# Fitting a helical minibinder to a Corynebacterium HNH endonuclease

The site on this HNH endonuclease family protein from Corynebacterium posed a mixed chemical problem: nonpolar side chains lay among histidine, lysine, arginine and aspartate. A binder had to cover the oily surface while accommodating its charged neighbors. All structures and outcomes here were computational predictions, untested in the laboratory.

Target sequence: MRVVAGRPTVTGYKRERFDVWAGSADCNTRHKVLAAWFGGSVCSLDDDSLREIPDPYTGDPVGAHEVDIDHIYPLAAAWDFGAYTWDAERRRRFGNDIETNLVPTRSAVNRDKGDASPAEWLPEDTKACDYSHRYLAVAIKWDLPVSSADWKAMATACGIRARKGTK

Starting binder, 64 residues: SVEEDAEEIKSAFREAAQNGNGDKDEVKKLLKSFKEKVKKSNLDPEKKEELIDFVEFMYEAVFR

Predicted complex (target, then binder):
């Protein structure tokens, strides 16, 4: 994982470049994420709207019908930081990385985050360090950089001293 | 050198994160060895702290 001076602007970004959501209309990545978090059967159409979980970004209870699926490390950020050089299969795997890069959160929270990196947006204070660990785990897994500002925001969120002259 | 060891441990973190079940004990052993080399180096104490904080933060992120 590398720390870089800033986030470049790279033209050509589209969600389609990441093939989200992979799978069929009835059984795609969104369905799999919902099953993993809310405890329903994978790609079963059972109604699990009564089961709630703590929202990973706010801690507040949310149901499956109240959430969108967020890319922790946003697709547009990944594109700008180097995914534009990847082949299509690697971008597809990144966009559909259920294990590391995808979490459900209340739709309004997802909308407020947008494609922001940690320097621009962090979840509620009590969740900010866990989010920062998840963001770093994605960056490490996919060999993506973080900006110096993102590194400082994440270090601060986890109570680690932010120092000038970062690595 | 410290730079070579830093690249080795970064590669170990990436492999662990990619495999989903990387050998935590092996990575922890590399982390301990790296921290000892940093402590024994001629780096400024402030830079030593920065390097140790950096690799510990990465370890916590991968194995949280």
């Amino acid at each position: 994982m590398r720390v870089v001076a800033g986030r470049p602007t790279v033209t050509g970004y589209k969600r389609e470049r990441f093939d989200v959501w992979a799978g069929s209309a009835d059984c795609n990545t969104r369905h799999k994420v919902l099953a993993a978090w809310f405890g329903g059967s994978v790609c079963s159409l059972d109604d699990d709207s009564l089961r709630e979980i703590p929202d990973p970004y706010t801690g507040d209870p949310v149901g499956a019908h109240e959430v969108d699926i967020d890319h922790i490390y946003p697709l547009a950020a990944a594109w700008d930081f180097g995914a534009y050089t990847w082949d299509a299969e690697r971008r597809r795997r990144f966009g559909n990385d259920i294990e590391t890069n995808l979490v459900p959160t209340r739709s309004a929270v997802n909308r407020d985050k947008g494609d922001a990196s940690p320097a621009e947006w962090l979840p509620e204070d009590t969740k900010a360090c866990d989010y920062s660990h998840r963001y770093l785990a994605v960056a490490i897994k996919w060999d993506l950089p973080v900006s110096s500002a993102d590194w400082k925001a994440m270090a601060t969120a986890c109570g680690i001293r932010a120092r000038k002259g970062t690595k | 050198s410290v730079e070579e060891d830093a690249e080795e441990i970064k590669s170990a973190f990436r492999e662990a994160a990619q495999n989903g079940n990387g050998d935590k004990d092996e990575v922890k052993k590399l982390l301990k060895s790296f921290k000892e080399k940093v402590k024994k180096s001629n780096l400024d104490p402030e830079k030593k702290e920065e390097l140790i904080d950096f690799v510990e933060f990465m370890y916590e992120a991968v194995f949280r």

The binder's third helix lay against target His133, Leu136, Ile140, Trp151 and Ile160, while its first helix reached target Lys141 and Asp143. Each variant was made by substitution in the incumbent, the best binder so far, and compared with it.

## 1. A17Y, F54N

A17Y with F54N scored far below the starting design. Binder Ala17 had touched target Lys141, and Phe54 had rested against target Met1 and Trp151. The variant could not be placed reliably. Tyrosine may have crowded the first site, or polar asparagine left the second poorly covered.

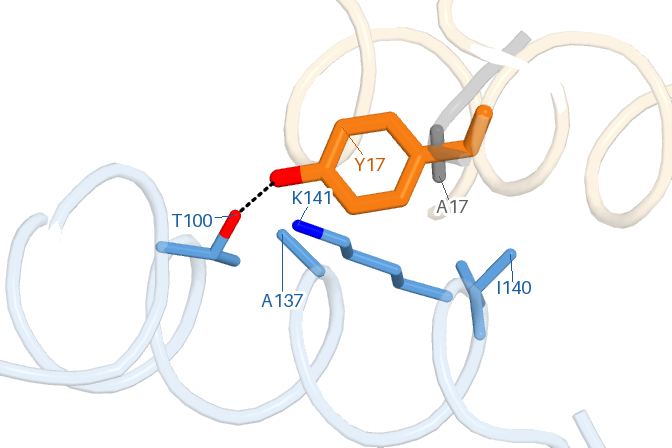
A17Y near target Ile140 and Lys141, with the old side chain gray, the new one orange and target residues blue. In every panel, a dashed line is a polar contact in that particular model; a bond that most other predictions lack is treated as absent in the text.

## 2. R14Q, E46Q, E60K, A61L

R14Q, E46Q, E60K and A61L together were predicted to be very harmful. No dependable complex emerged. The glutamines removed the charges behind salt bridges from binder Arg14 to target Asp143 and binder Glu46 to target Arg163. The other substitutions added positive charge and bulk where the binder had met target His133.

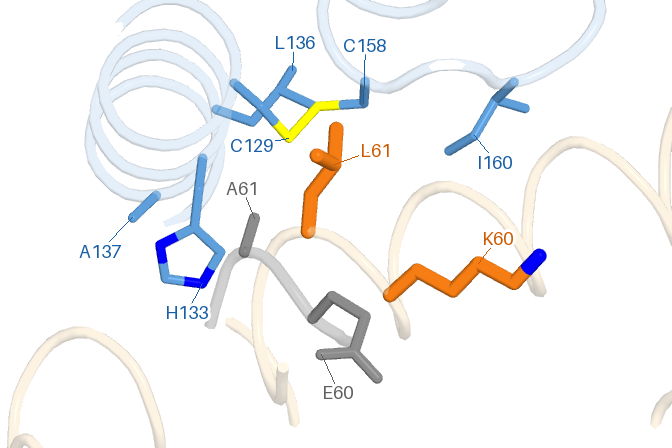
A61L and E60K beside target His133, Leu136 and Ala137.

## 3. Q18W, E49Y, F54Y, A61H

The variant with Q18W, E49Y, F54Y and A61H came out far behind in the prediction. Its position on the target was uncertain. Binder Gln18 had hydrogen-bonded to the backbone of target Lys141, and Ala61 had nestled against target His133 and Leu136. Rigid rings may have fitted these spots poorly.

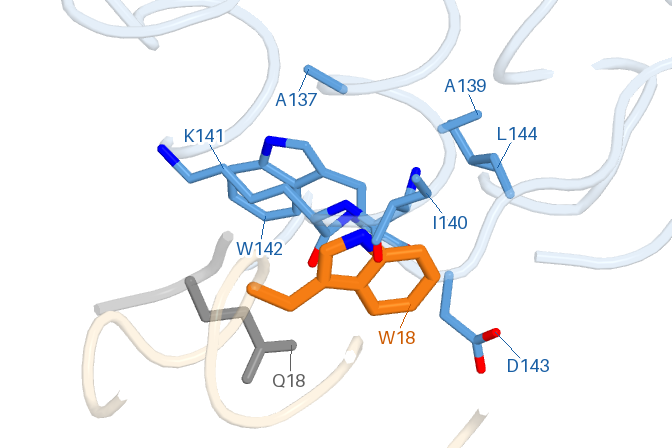
Q18W near target Lys141 and Trp142, with the variant overlaid on the earlier design's pose.

## 4. S33A, D53N

S33A with D53N scored above the starting design and became the incumbent. Binder position 33, in the second helix, stayed clear of the target, and Asn53 touched target Ile160 as aspartate had. The contacts did not explain the gain. Alanine may have steadied its helix, or a neutral amide better suited the nonpolar isoleucine.

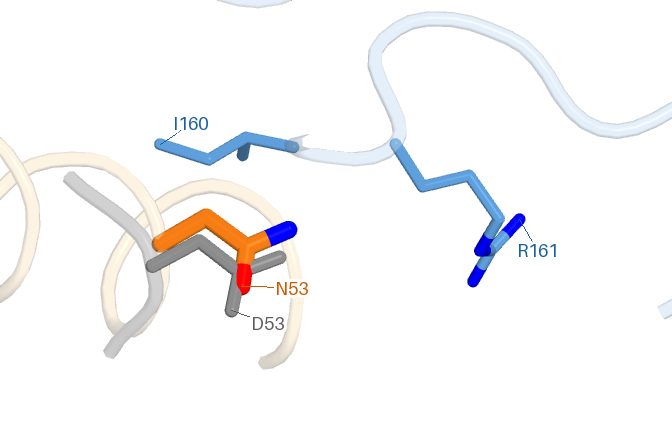
D53N beside target Ile160 and Arg161.

## 5. A17R, Q18M, N53F

Combining A17R, Q18M and N53F was predicted to be strongly harmful. The binder found no convincing placement. Arginine brought positive charge to a position that had touched target Ile140 and Lys141, methionine could not reproduce Gln18's hydrogen bond, and phenylalanine needed more room beside target Ile160.

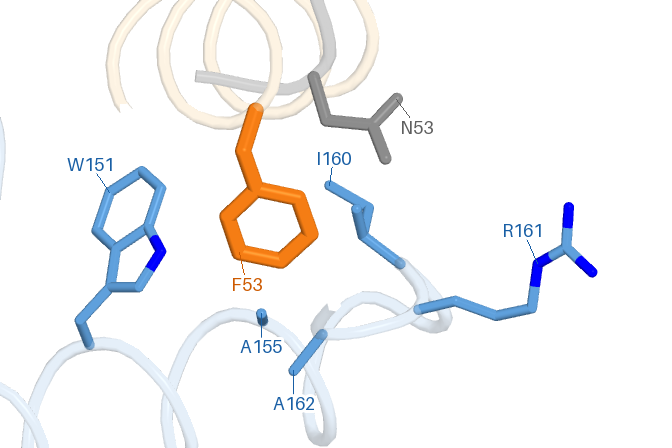
N53F near target Trp151, Ala155 and Ile160.

## 6. K10A, F13I, F57L, A61E

K10A, F13I, F57L and A61E left the variant far behind in the prediction. Its binding mode was unresolved. Binder Lys10 and Phe13 had only grazed the target, whereas Phe57 had filled a broad pocket including target Leu136, Trp151 and Cys158. Shrinking that residue was one possible cost, and placing a carboxylate at 61, against target Leu136, was another.

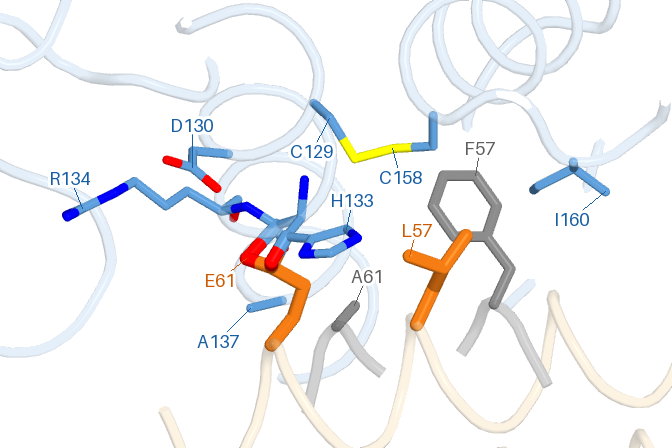
F57L and A61E near target His133, Cys158 and Ile160.

## 7. D5A, F13L, F57L, M58L

D5A, F13L, F57L and M58L were jointly predicted to be helpful, and all four entered the incumbent. Binder Leu57 gave up target His133 and Met154 but kept the rest of the pocket. Leu58 retained methionine's contacts with target Met1 and Ile140 and added Leu136 and Trp151. Ala5 stayed off the interface, and Leu13 still only brushed target Ile140.

The neighboring leucines may have shared the nonpolar surface more comfortably. Evidently F57L could be accommodated, at least in this company.

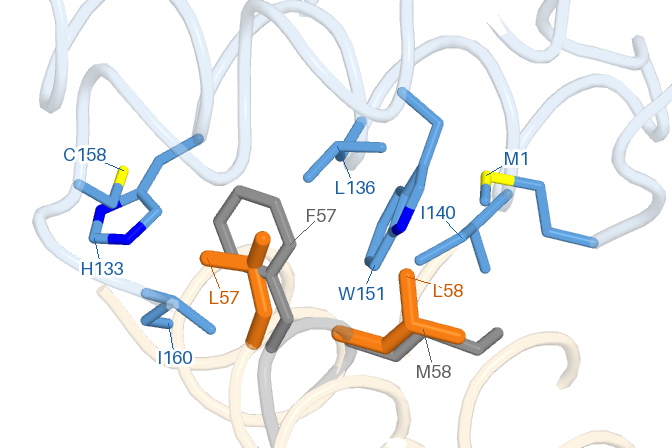
F57L and M58L among target Met1, Leu136, Ile140 and Trp151.

## 8. A17M, F54Y, R64T

A17M, F54Y and R64T scored far below the incumbent. Binder Met17 additionally reached target Ala137, while Tyr54 hydrogen-bonded to the backbone of target Met1 but lost Val3. Thr64 ended a like-charge approach to target Arg134 yet scarcely met His133. Binder Arg14 also gained a hydrogen bond, and Gln18 stopped leaning on target Lys141. The new polar bonds apparently did not compensate for the altered packing.

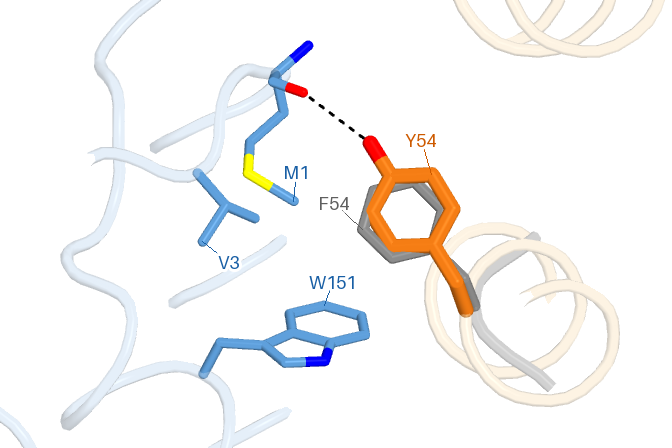
F54Y beside target Met1, Val3 and Trp151.

## 9. E49M, E50Q, E60A, A61L

The set E49M, E50Q, E60A and A61L came out far behind in the prediction. No trustworthy arrangement was found. The third helix lost three acids, including Glu50 beside target Arg163, perhaps reducing attraction to this basic site. Leucine at 61 again demanded more space against target His133 and Leu136.

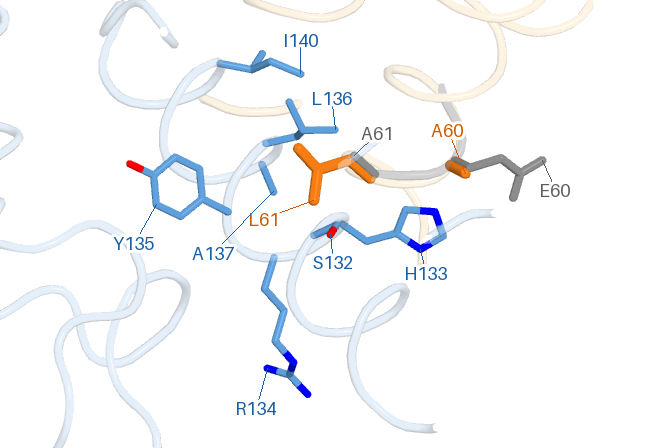
A61L and E60A near target His133 and Leu136, with the variant superposed on the earlier design's pose.

## 10. K10M, L58V

K10M with L58V was predicted to be very harmful. Binder Met10 only skimmed target Met1 and Ile140. Val58 kept target Ile140 but lost Met1, Leu136 and Trp151, suggesting that valine was too short to span the patch. Binder Arg14 also lost its salt bridge, and Val62 its contact with target Ile140.

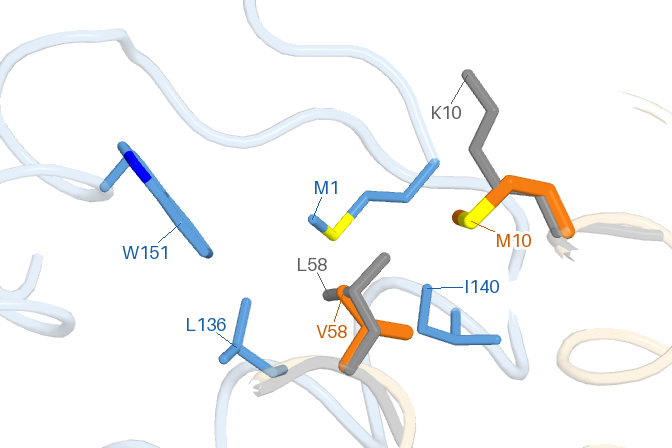
L58V and K10M near target Met1, Leu136, Ile140 and Trp151.

## 11. K10Y, A17R, E49Q, A61G

With K10Y, A17R, E49Q and A61G, the variant scored far below the incumbent. Its docking remained uncertain. Arginine at 17 again risked repelling target Lys141. Glycine removed the methyl group that had met target His133 and Leu136, and may have loosened the helix.

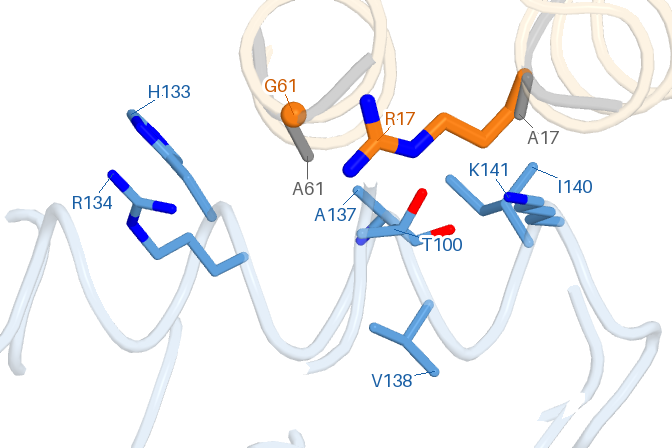
A17R and A61G near target His133, Ile140 and Lys141, with the variant mapped onto the earlier design's pose.

## 12. Q18N, D44Q, K47S, E60L

Q18N, D44Q, K47S and E60L fell far behind in the prediction. Binder Asn18 still touched target Lys141 but lost the backbone hydrogen bond, plausibly because it was one methylene shorter. Leu60 kept the contact with target His133, and positions 44 and 47 had no persistent partners before or after.

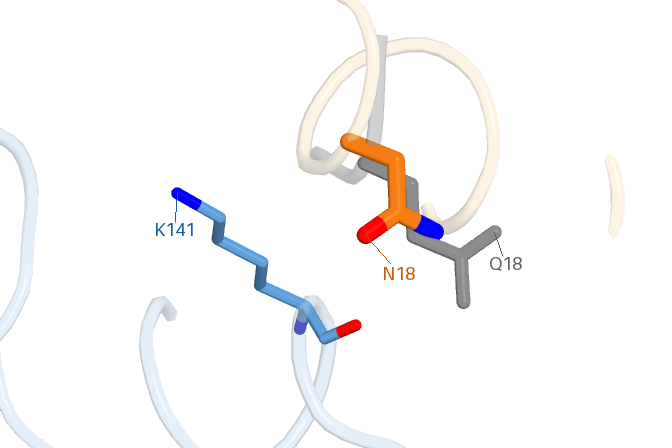
Q18N beside target Lys141.

## 13. G22S, F54M, L57W

G22S, F54M and L57W were predicted to be strongly harmful together. Binder Ser22 remained in a loop off the interface. Met54 kept target Trp151 and reached Thr166 but released Met1 and Val3. Trp57 added target Met154, while binder Asn53, Leu58 and Glu60 each lost contact with a partner, as though the large ring had propped the helix away.

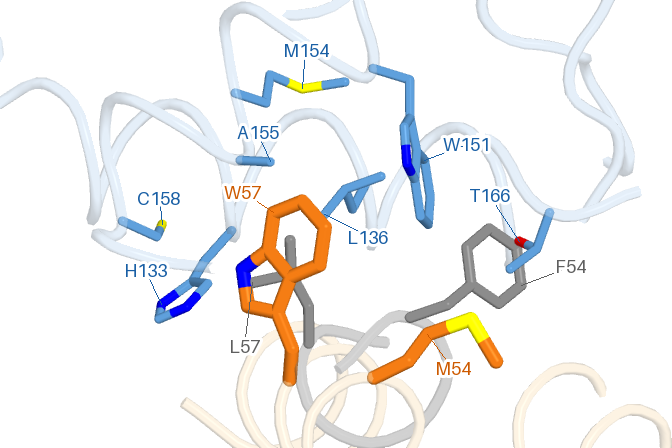
L57W and F54M near target Leu136, Trp151, Met154 and Thr166.

## 14. L58I, E60L

The pair L58I and E60L scored far below the incumbent. Binder Ile58 no longer reached target Trp151, and Leu60 made only glancing contact with target His133. Isoleucine matches leucine in size but branches nearer the backbone, so shape may have mattered, although E60L could also have been responsible.

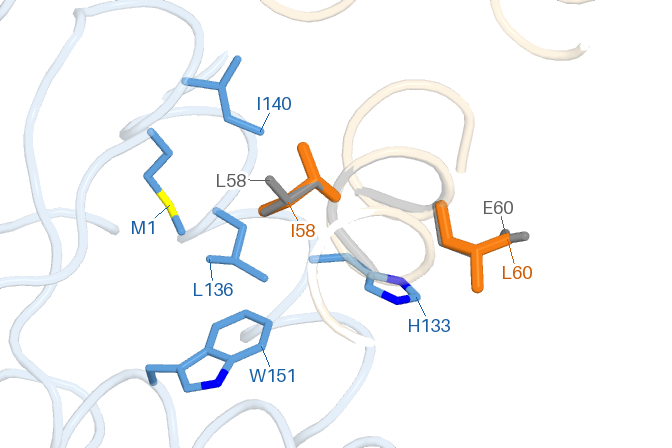
L58I and E60L near target His133, Ile140 and Trp151.

## 15. F54M, L57F

F54M with L57F came out behind in the prediction. Binder Phe57 regained target His133 and Met154, but Glu60 lost His133, and Met54 touched only target Trp151. A broader footprint at 57 apparently could not make up for uncovering target Met1 and Val3 at 54.

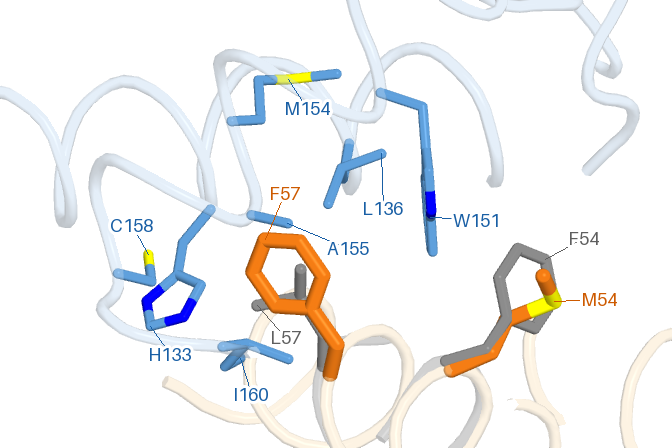
L57F and F54M near target His133, Trp151 and Met154.

## 16. L58N, E60T, A61L

L58N, E60T and A61L were predicted to be highly harmful. The complex could not be modelled with confidence. Asparagine put a polar amide where leucine had met target Leu136, Ile140 and Trp151. Threonine at 60 was a poorer helix former, and leucine at 61 may again have crowded target His133.

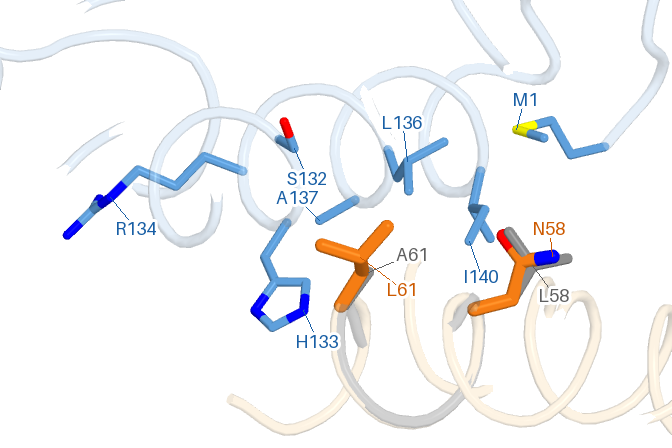
A61L and L58N near target His133, Leu136 and Ile140, with the variant laid over the earlier design's pose.

## 17. L58A, V62L, R64Q

The variant carrying L58A, V62L and R64Q scored far below the incumbent. Binder Leu62 added target Ala137 to its Ile140 contact, and Gln64 hydrogen-bonded to target His133. However, Ala58 lost target Trp151 and only grazed its other partners, while binder Leu57 lost target Ala155. Gains at the edge probably could not offset a hollowed center.

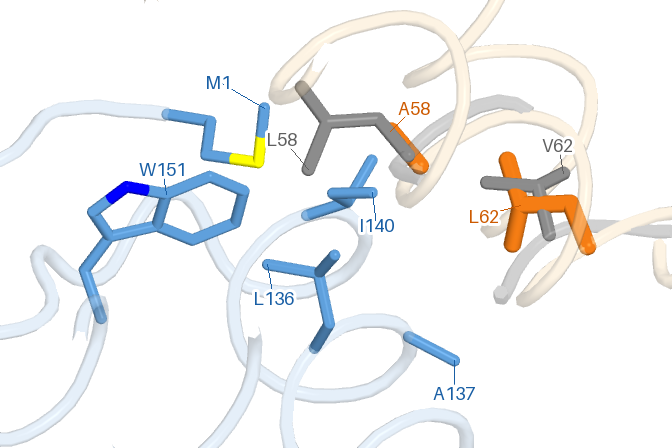
L58A and V62L near target Leu136, Ala137 and Ile140.

## 18. D23N, E50D, E60S

D23N, E50D and E60S came out ahead in the prediction and were kept. Binder Asp50 formed a salt bridge with target Arg163, which Glu50 had merely touched in the incumbent. Ser60 maintained contact with target His133, Asn23 stayed off the interface, and Leu58 lost target Leu136. The shorter acid may have positioned its charge better, though its contribution was not isolated.

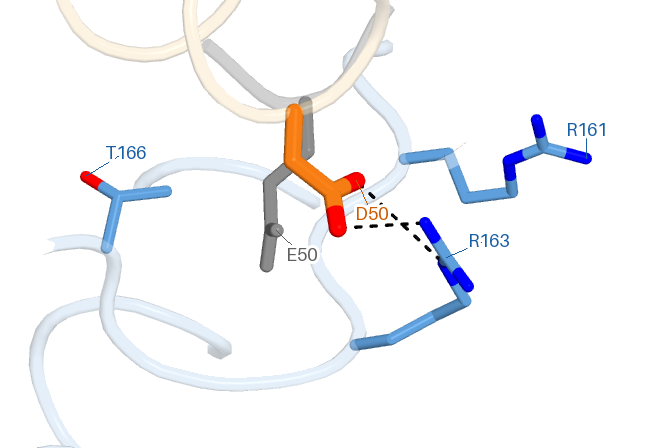
E50D near target Arg161, Arg163 and Thr166.

## What the predictions favor at this site

Variant 18 was the best overall, scoring far above the start with a confidently modelled interface. It carried D5A, F13L, D23N, S33A, E50D, D53N, F57L, M58L and E60S.

Final binder: SVEEAAEEIKSALREAAQNGNGNKDEVKKLLKAFKEKVKKSNLDPEKKEDLINFVELLYSAVFR

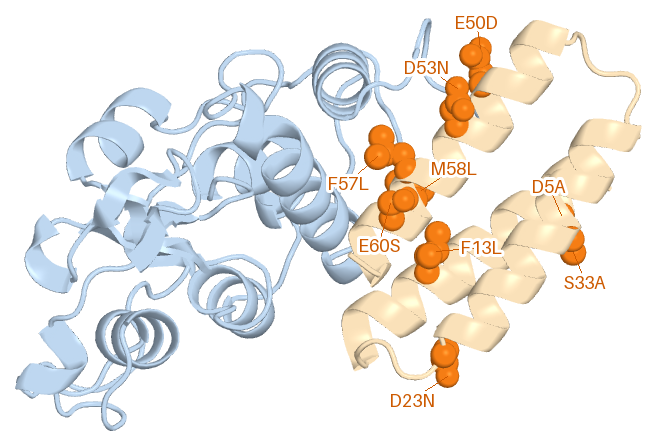
The final complex, with the target pale blue, the binder pale orange and side chains differing from the start as orange spheres.

The predictions favored a nonpolar center on the binder's third helix: Phe54 over target Met1, Val3 and Trp151; Leu57 among target Leu136, Trp151, Ala155, Cys158 and Ile160; and Leu58 and Val62 against target Ile140. Small alanines suited binder position 17, by target Lys141, and position 61, by target His133 and Leu136.

Around that center, they favored binder Arg14 paired with target Asp143, Gln18 reaching the backbone of target Lys141, and acids at 46, 49 and 50 facing target Arg161 and Arg163. Neutral Asn53 and Ser60 fitted beside target Ile160 and His133, respectively.

Since substitutions always came in groups, the cautions are inferences. The predictions argued against enlarging binder Ala17, replacing Ala61 or Phe54, shortening Gln18, putting tryptophan at 57, or using small, polar or beta-branched residues at 58, and against trading central packing for extra contacts at the rim.